Biochemist: How does a nanobody grip a largely helical surface where greasy side chains lie among polar ones, which are costly to bury without partners? The target is an ascidian cyclin-dependent kinases regulatory subunit.

Target: MNKLSCSGSGKNQAIWAEEALKTLQSQMQKLQSQIRYSTKYSDSTYDYRHVFLPPTLARMVPNQHLLSEGEWRNLGIQQSLGWEHYMKHNPEPHILLFRRPNYDMDTS

Starting nanobody: QVQLVESGGGVVQTGDSLMLSCTVSGHTFSIPILGWFRQTPRKQREFVAAILRVGGTTIYGNSVKGRFTVSRDNAKNMVYLRMNSLKPEDTAVYFCAVHRSQVDPYGSPSYQDYWGQGTQVTVSS

Modelled complex:
């Protein structure tokens, strides 16, 4: 019978062997730590950033697909709210191009 | 959400091989841990094997190490358990499982576990 999980539930985590879970989580974190982030640059409307995926993560991203926020967070990309994956880069699919509106410019 | 469906269980003889399959649906861009557990008549659920979906690192329980192999096919969203040199003590209901982490935009990670309904494996002497 499938069980619904609660966010942060500890009871079902006790079923996974604790040492195996720690080992695999550590290796997942190491893979995600290989994600690299460029410095930001801006024009009058947007901030921009490039995110570079290691090869093993890059192979999971379909060509010709712009990732939603949920999708890129699920890959392990960590950045604040408002960033959007806005451009495909066919020659170098491991490079994801992100932008975010300049909030201060809109409020002035 | 995530749904898990196991198949491939059955009745086999000591020394036989069997391959279990699990179809995982719902999320294709996450980095989950995929695994197999088994439950004996004593109702104790035992860890069997796990694989990291990305990178493919595997971990095995001591009682199956060297005999069982976990693998996955990311394009088909499937995880497999090949069981070799089966013994009567391998008789159990086998469950496919997913451990998934998500990073909350507000800074706290959350974890969710999903389970299949199980498939019976019976190894006769």
């Amino acid at each position: 019978m499938n069980k619904l999980s609660c966010s942060g539930s500890g009871k079902n985590q006790a079923i996974w062997a604790e040492e195996a879970l720690k080992t695999l989580q550590s290796q997942m974190q190491k893979l995600q730590s290989q994600i690299r982030y460029s410095t930001k640059y801006s024009d009058s409307t947007y901030d921009y950033r490039h995110v570079f995926l290691p090869p093993t993560l890059a192979r999971m991203v379909p060509n010709q697909h712009l990732l939603s926020e949920g999708e890129w967070r699920n890959l392990g990309i960590q950045q604040s709210l408002g960033w959007e994956h806005y451009m495909k880069h066919n020659p170098e699919p491991h490079i994801l191009l992100f932008r975010r509106p300049n909030y201060d410019m809109d409020t002035s | 959400q995530v749904q898990l469906v196991e198949s491939g269980g059955g009745v086999v003889q000591t020394g036989d091989s069997l391959m279990l399959s699990c179809t995982v649906s719902g999320h294709t861009f996450s980095i989950p841990i995929l695994g197999w557990f088994r439950q004996t008549p004593r109702k104790q659920r035992e860890f069997v094997a796990a694989i990291l979906r990305v990178g493919g690192t595997t971990i095995y329980g001591n009682s199956v190490k060297g005999r069982f192999t976990v693998s996955r096919d990311n394009a088909k969203n499937m995880v497999y358990l090949r069981m070799n040199s089966l013994k009567p003590e391998d008789t159990a209901v086998y469950f496919c499982a997913v451990h998934r982490s998500q990073v909350d935009p507000y800074g706290s990670p959350s974890y969710q576990d999903y389970w299949g309904q199980g498939t019976q494996v019976t190894v006769s002497s």

Structural biologist: Every structure and outcome here is predicted, with no binding measured. Numbering runs sequentially along each chain, without an antibody scheme. Substitutions are always in the binder, and each round is compared with the baseline, the best design so far.

Biochemist: Does p.Tyr114Phe, in CDR3, weaken binding?

Structural biologist: No, predicted binding is about the same. Neither ring makes steady contact with the target, so the hydroxyl appears dispensable. Tyr114 stays.

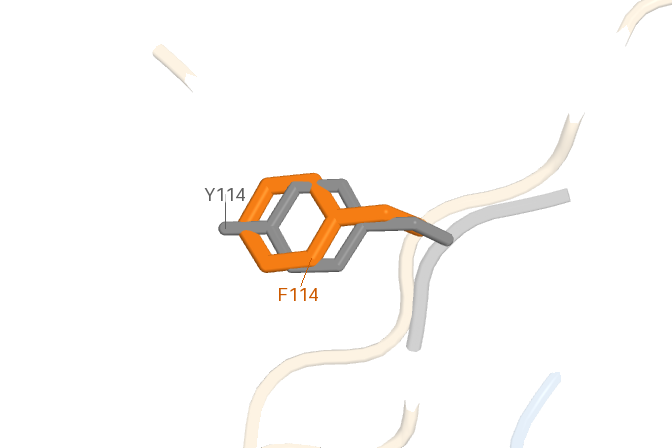
The p.Tyr114Phe site, with the old side chain gray and the new one orange; target residues, blue in close-ups, are too distant to appear. Here and below, any dashes link polar atoms that lie close in one sampled model; the text follows the consensus of the predictions, so the two can differ.

Biochemist: Suppose we introduce p.His99Leu in CDR3. What happens?

Structural biologist: Binding likely improves, making this the baseline. Histidine lies against target Gln13, Trp16 and Leu21 and hydrogen-bonds to Gln25; leucine keeps only Trp16. The pose shifts, costing binder Asp113 its hydrogen bond to target Trp16 but bringing binder Leu52 and Tyr111 onto target Leu24. The gain may come from that reseating.

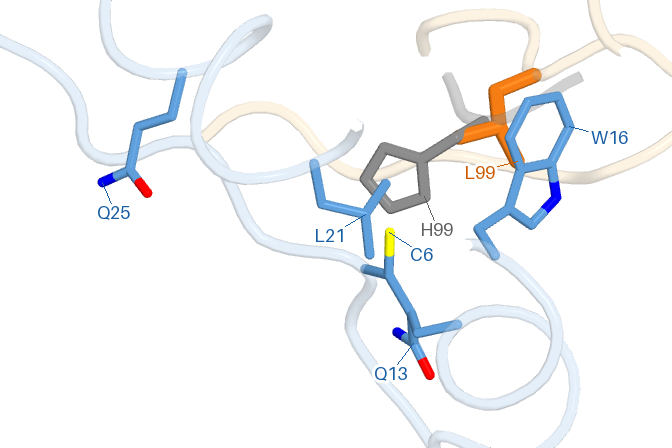
p.His99Leu with target Gln13, Trp16, Leu21 and Gln25.

Biochemist: With p.Ile33Ala in CDR1 and p.Pro105Ala, p.Ser108Thr and p.Asp113Pro in CDR3, is binding tighter or looser?

Structural biologist: Looser, by prediction, and no reliable pose emerges. In the baseline, Ile33 covers target Trp16, Ala20 and Leu24, Asp113 meets target Asn12, and the other two only graze the surface. Shrinking Ile33 is a plausible cause, but it is not isolated. All four are dropped.

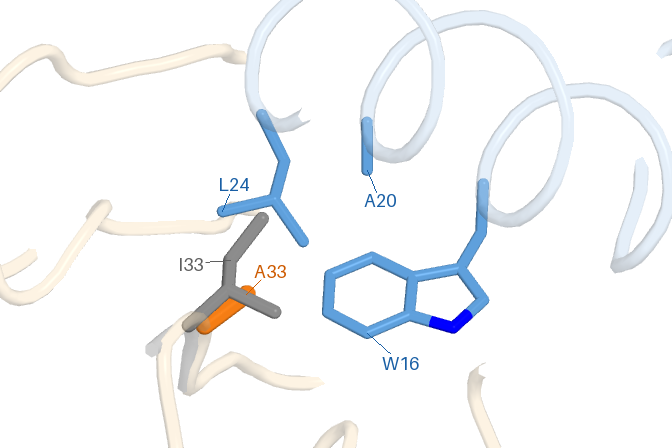
p.Ile33Ala with target Trp16, Ala20 and Leu24.

Biochemist: Does p.Pro105Arg, in CDR3, cost affinity?

Structural biologist: No, computed affinity hardly moves. Proline brushes target Arg73, whereas arginine rests on target Leu81. Elsewhere, binder Phe29 gains target Met60 while binder Val103 leaves target Gly70, perhaps an even trade. Pro105 stays.

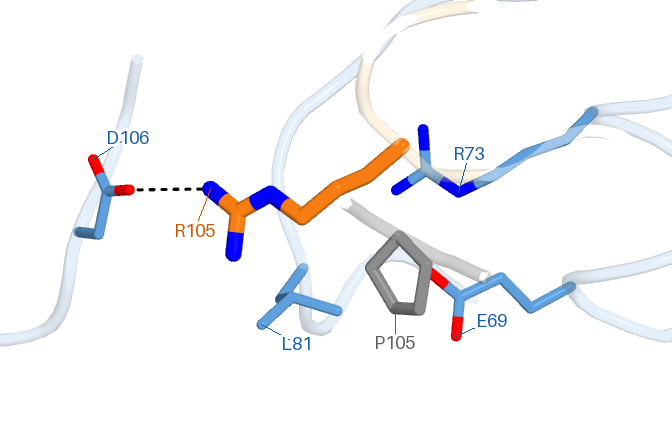
p.Pro105Arg with target Glu69, Arg73, Leu81 and Asp106.

Biochemist: Suppose we combine p.Ser30Phe in CDR1, p.Leu52Ile in CDR2, and p.Gln112Tyr and p.Asp113Thr in CDR3?

Structural biologist: Binding is expected to improve, and all four enter the baseline. Where serine skims target Glu71 and Asn74, Phe30 reaches the hydrophobic Met28, Met60 and Leu75. Ile52 trades target Gln27 for Ala20, keeping Thr23 and Leu24. Tyr112 finds target Ser5, and Thr113 exchanges target Asn12 for packing and a hydrogen bond with Trp16. No single substitution can claim the credit.

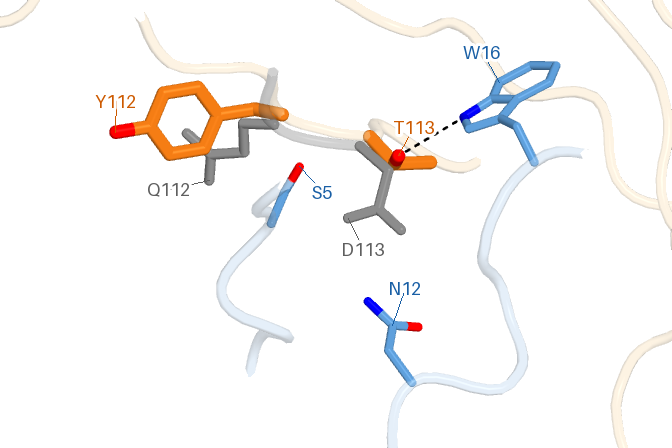
p.Asp113Thr and p.Gln112Tyr with target Ser5, Asn12 and Trp16.

Biochemist: Does p.Leu34Arg, in CDR1, bind more or less avidly than that baseline?

Structural biologist: About equally, in the prediction. Both side chains only graze target Trp16, so the charge probably has little bearing on the interface, although binder Phe30 loses target Met60. Leu34 stays.

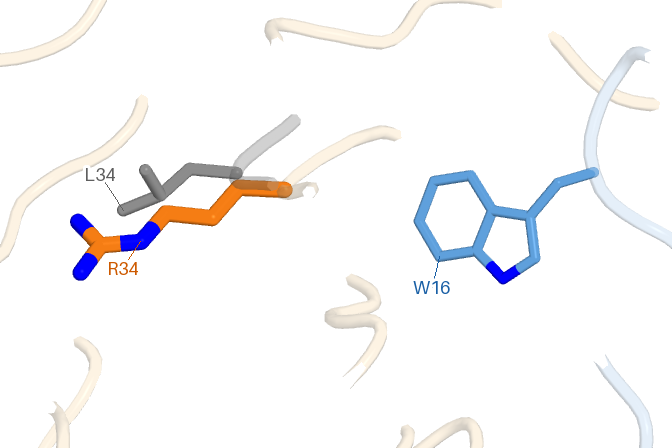
p.Leu34Arg beside target Trp16.

Biochemist: Does p.Leu34Phe weaken it?

Structural biologist: No, modelled binding is essentially unchanged. The ring makes the same glancing contact with target Trp16, suggesting that this position offers little access to the indole. We keep leucine.

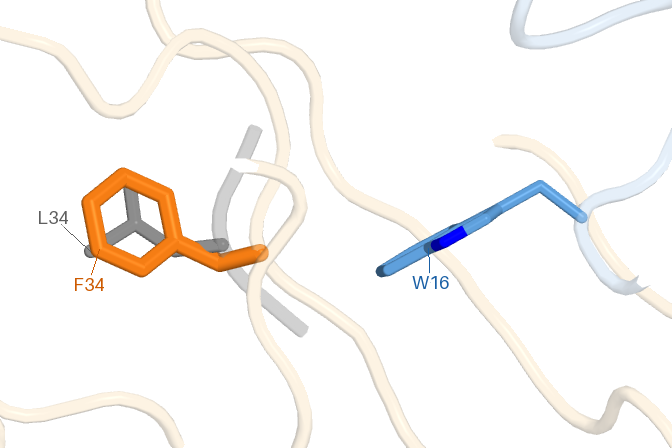
p.Leu34Phe beside target Trp16.

Biochemist: What would p.Ala97Ile do, at the base of CDR3?

Structural biologist: Probably very little to affinity, so Ala97 remains. Alanine sits against target Trp16, but the larger isoleucine has no steady contact. The pose shifts, with binder Phe37 leaving target Trp16 and binder Phe47 gaining target Ile15. The binder seems to accommodate the bulk without profiting from it.

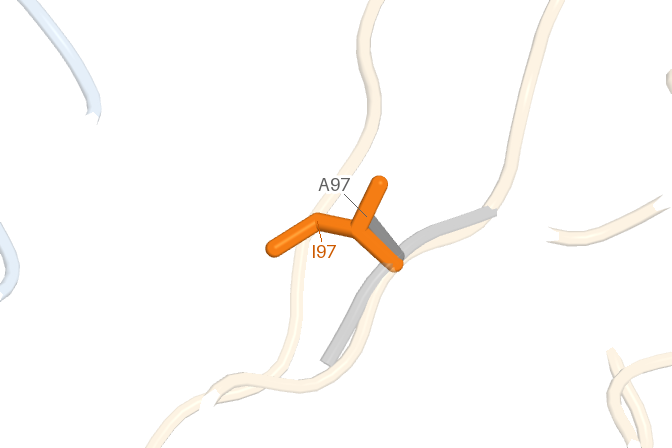
p.Ala97Ile, with the old binder laid onto the new pose and no target residue close enough to draw.

Biochemist: Is p.Tyr112Arg, in CDR3, tighter or looser?

Structural biologist: Neither, by prediction. Tyrosine's contact with target Ser5 disappears and arginine finds no lasting partner, so that contact is probably worth little. The baseline stands.

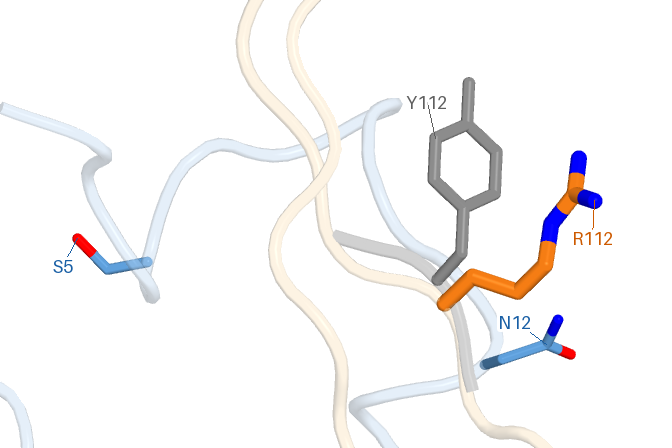
p.Tyr112Arg with target Ser5 and Asn12.

Biochemist: Does p.Phe29Ile, in CDR1, make a weaker binder?

Structural biologist: No, it is predicted to bind about as well. Phenylalanine spans target Pro62, Leu67, Glu71 and Leu75, while isoleucine retains only Pro62. The contacts do not explain why that loss is tolerated. Phe29 stays.

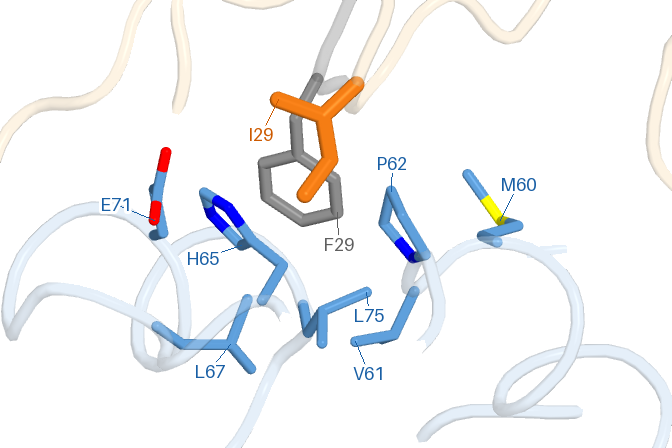
p.Phe29Ile with target Pro62, Leu67, Glu71 and Leu75.

Biochemist: Suppose CDR2 carries p.Ile52Thr?

Structural biologist: Binding would probably weaken, so Ile52 stays. Isoleucine lies along target Ala20, Thr23 and Leu24; threonine gives these up to touch and hydrogen-bond to Gln27. I infer that a polar bond, for which water competes, cannot repay the lost hydrophobic cover.

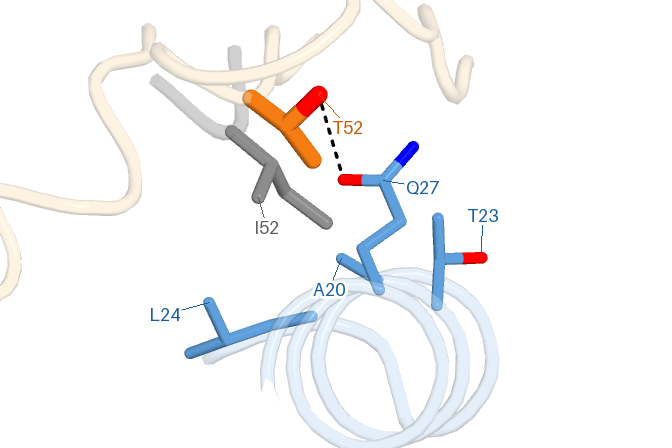
p.Ile52Thr with target Ala20, Thr23, Leu24 and Gln27.

Biochemist: How avidly does a variant bind with p.Phe29Tyr in CDR1 and p.Arg53Lys, p.Val54Ile and p.Ile59Leu in CDR2?

Structural biologist: Less avidly than the baseline, as modelled, and the set is dropped. Tyr29 keeps only target Pro62, and Lys53 loses arginine's contact with target Met60. Ile54 adds target Met28 and Thr56 to valine's Leu31 and Met60, while Leu59 preserves target Glu19 and Ala20. Blame cannot be assigned, particularly as Ile29 sheds the same contacts without a predicted penalty.

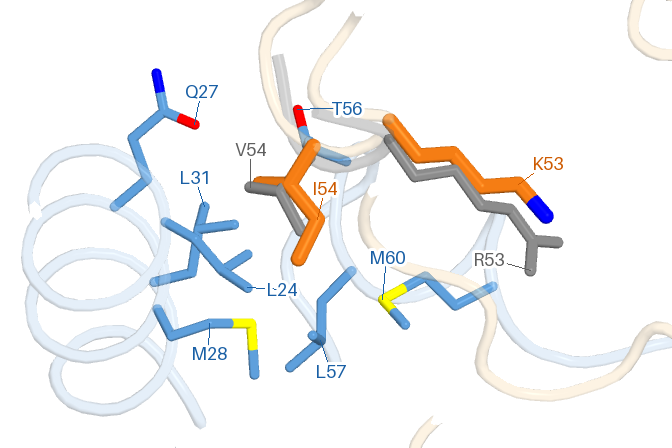
p.Val54Ile and p.Arg53Lys with target Met28, Leu31, Thr56 and Met60.

Biochemist: Does p.Phe30Tyr, in CDR1, loosen the grip?

Structural biologist: No, computed binding is about level. The ring leaves target Met28, Met60 and Leu75 for Glu71, perhaps because its hydroxyl prefers polar surroundings. Either placement seems acceptable, and Phe30 remains.

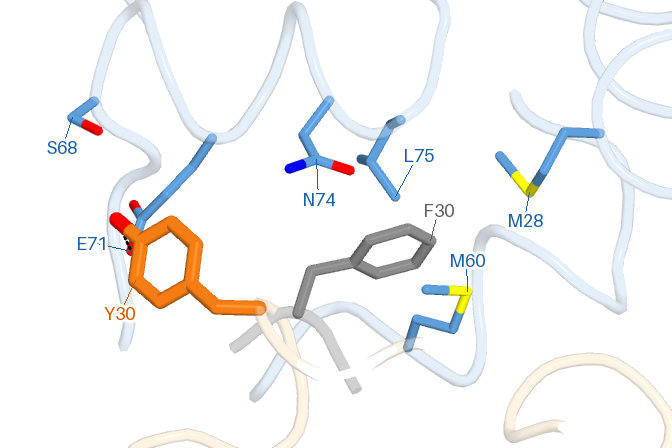
p.Phe30Tyr with target Met28, Met60, Glu71 and Leu75.

Biochemist: What happens if we introduce p.Ser101Arg in CDR3?

Structural biologist: Binding likely strengthens, giving a new baseline. Serine hydrogen-bonds to target Asn74 through both backbone and side chain. Arginine keeps the backbone bond, bonds to the main chain of Asn74 and rests against target Met28. Its length plausibly lets it combine packing with polar anchoring. Binder Val54 also gains a backbone hydrogen bond to target Gln27.

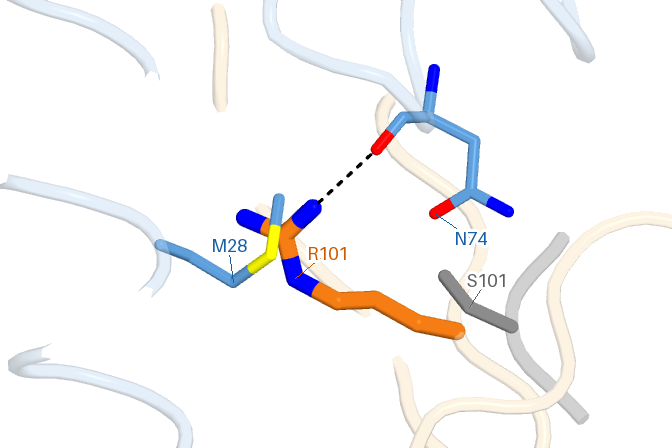
p.Ser101Arg with target Met28 and Asn74.

Biochemist: Is p.Ser108Lys, also in CDR3, more or less avid?

Structural biologist: Less avid, by prediction, so Ser108 stays. Neither residue touches the target steadily, and elsewhere binder Val54 and Val103 actually gain contacts. The contacts leave this decline unexplained.

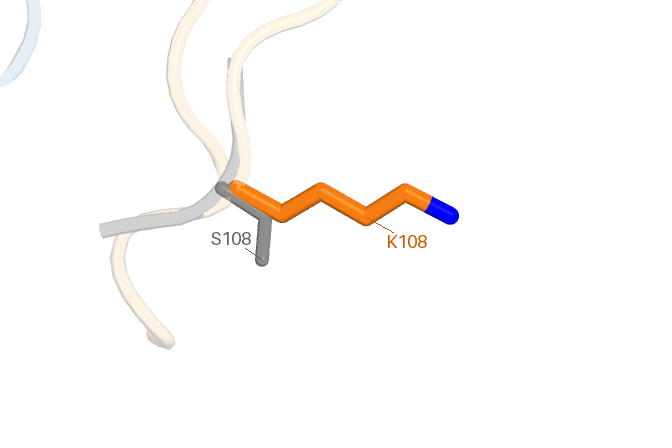
p.Ser108Lys, with no target residue near enough to draw.

Biochemist: Does p.Pro32Tyr, in CDR1, weaken binding?

Structural biologist: No, it is predicted to strengthen it, and joins the baseline. Proline meets only target Leu24. Tyrosine extends across Leu24, Met28, Met60 and Asn74, hydrogen-bonding to the last. Binder Phe30 cedes the methionines and moves onto target Gly70 and Glu71. A ring with a polar tip seems well matched to a greasy patch bordered by an amide.

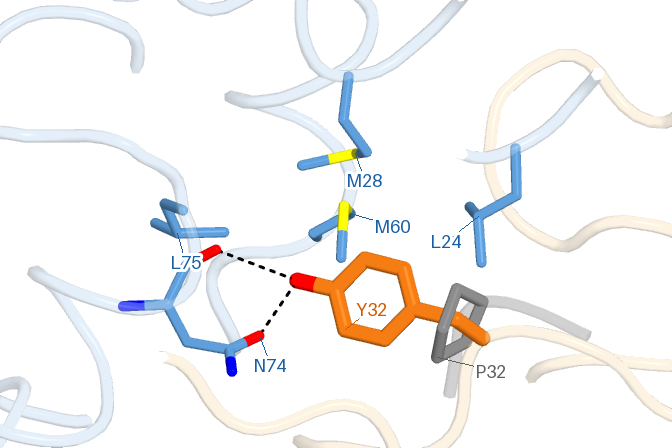
p.Pro32Tyr with target Leu24, Met28, Met60 and Asn74.

Biochemist: Suppose we combine p.Leu34Ile in CDR1, p.Arg53Ser in CDR2, and p.Pro105Lys and p.Tyr112Leu in CDR3?

Structural biologist: Binding would probably weaken, and none is kept. Ser53 loses arginine's contact with target Met60. Position 34 still skims target Trp16, position 105 stops brushing target Arg73, and position 112 lacks a steady partner before and after. Binder Phe29 also slips off target Leu67, Glu71 and Leu75. Both sets that replace Arg53 fare worse, which is suggestive but does not isolate it.

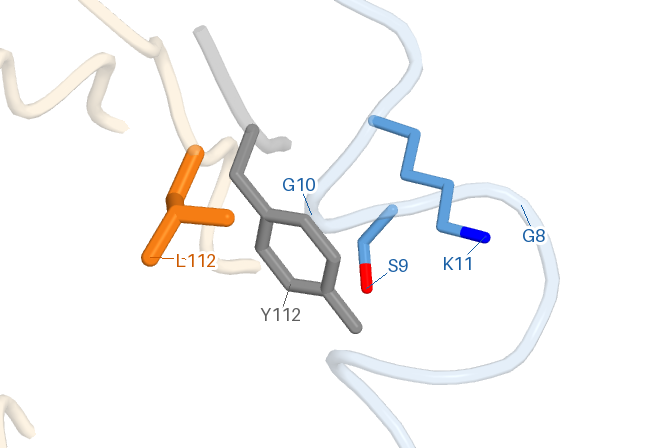
p.Tyr112Leu with target Gly8, Ser9, Gly10 and Lys11.

Biochemist: Is binding tighter or looser with p.Ala50Phe in CDR2 and p.Val98Arg, p.Asp104Glu and p.Tyr112Thr in CDR3?

Structural biologist: Far looser, by prediction, so the baseline holds. Ala50 fits against target Trp16, whereas phenylalanine lies on Ala17 and Ala20. Arg98 loses valine's light touch on target Trp16, Glu104 still grazes target Arg73, and Thr112 just brushes target Ser5. The pose shifts, and binder Tyr32 loses its packing against target Asn74. Crowding near the tryptophan could be responsible, but the four effects are inseparable.

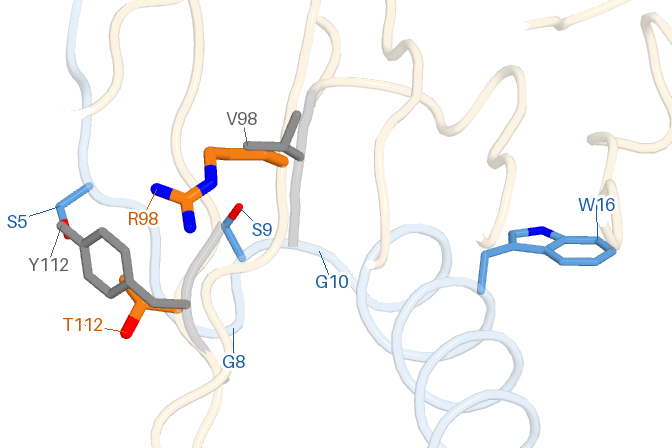
p.Tyr112Thr and p.Val98Arg with target Ser5, Gly8, Ser9, Gly10 and Trp16.

Biochemist: Does p.Arg101Asn, in CDR3, make a weaker binder?

Structural biologist: Yes, weaker as modelled, so Arg101 stays. Asparagine still hydrogen-bonds to target Asn74, but lacks arginine's packing on target Leu24 and Met28, and the pose shifts. Serine and asparagine both bond to Asn74 and both trail arginine, suggesting that reach matters beyond the hydrogen bond.

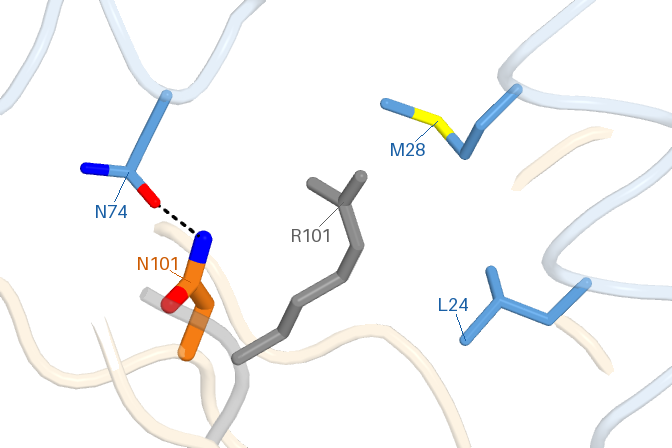
p.Arg101Asn with target Leu24, Met28 and Asn74.

Biochemist: Which design is best overall?

Structural biologist: The one carrying p.Ser30Phe, p.Pro32Tyr, p.Leu52Ile, p.His99Leu, p.Ser101Arg, p.Gln112Tyr and p.Asp113Thr. It is predicted to bind far better than the start, with moderate confidence in its interface.

Final nanobody: QVQLVESGGGVVQTGDSLMLSCTVSGHTFFIYILGWFRQTPRKQREFVAAIIRVGGTTIYGNSVKGRFTVSRDNAKNMVYLRMNSLKPEDTAVYFCAVLRRQVDPYGSPSYYTYWGQGTQVTVSS

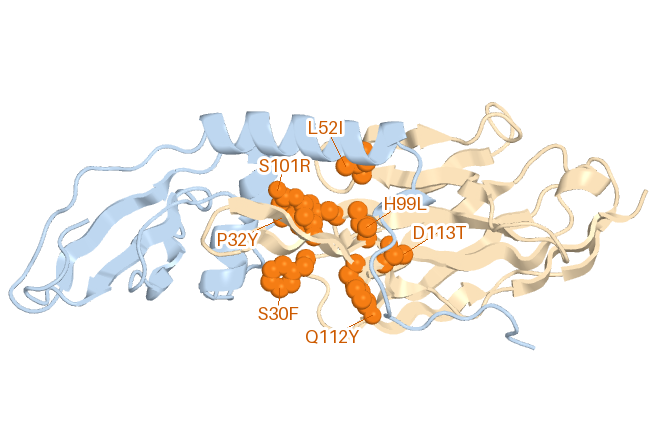
The final complex, with the target pale blue, the binder pale orange and side chains that differ from the start as orange spheres.

Biochemist: So what does this target want from a binder?

Structural biologist: The predictions favor hydrophobic cover along a target helix, secured by hydrogen bonds. Around target Ile15 and Trp16, that means the binder's framework aromatics Phe37, Phe47 and Trp115, aliphatic Ile33 and Leu99, small Ala50 and Ala97, and hydrogen-bonding Thr113. Further along, target Ala20, Thr23 and Leu24 suit a nonpolar side chain at binder position 52. Target Leu24, Met28 and Asn74 favor side chains that both pack and hydrogen-bond: tyrosine at binder position 32 and arginine at 101.

Binder positions 29, 30, 34, 105, 112 and 114 tolerate the substitutions made singly, without predicted gain. The predictions argue against threonine at 52, short polar residues at 101 and lysine at 108. On the weaker evidence of combined substitutions, they also discourage shrinking Ile33, replacing Arg53 or adding bulk beside target Trp16.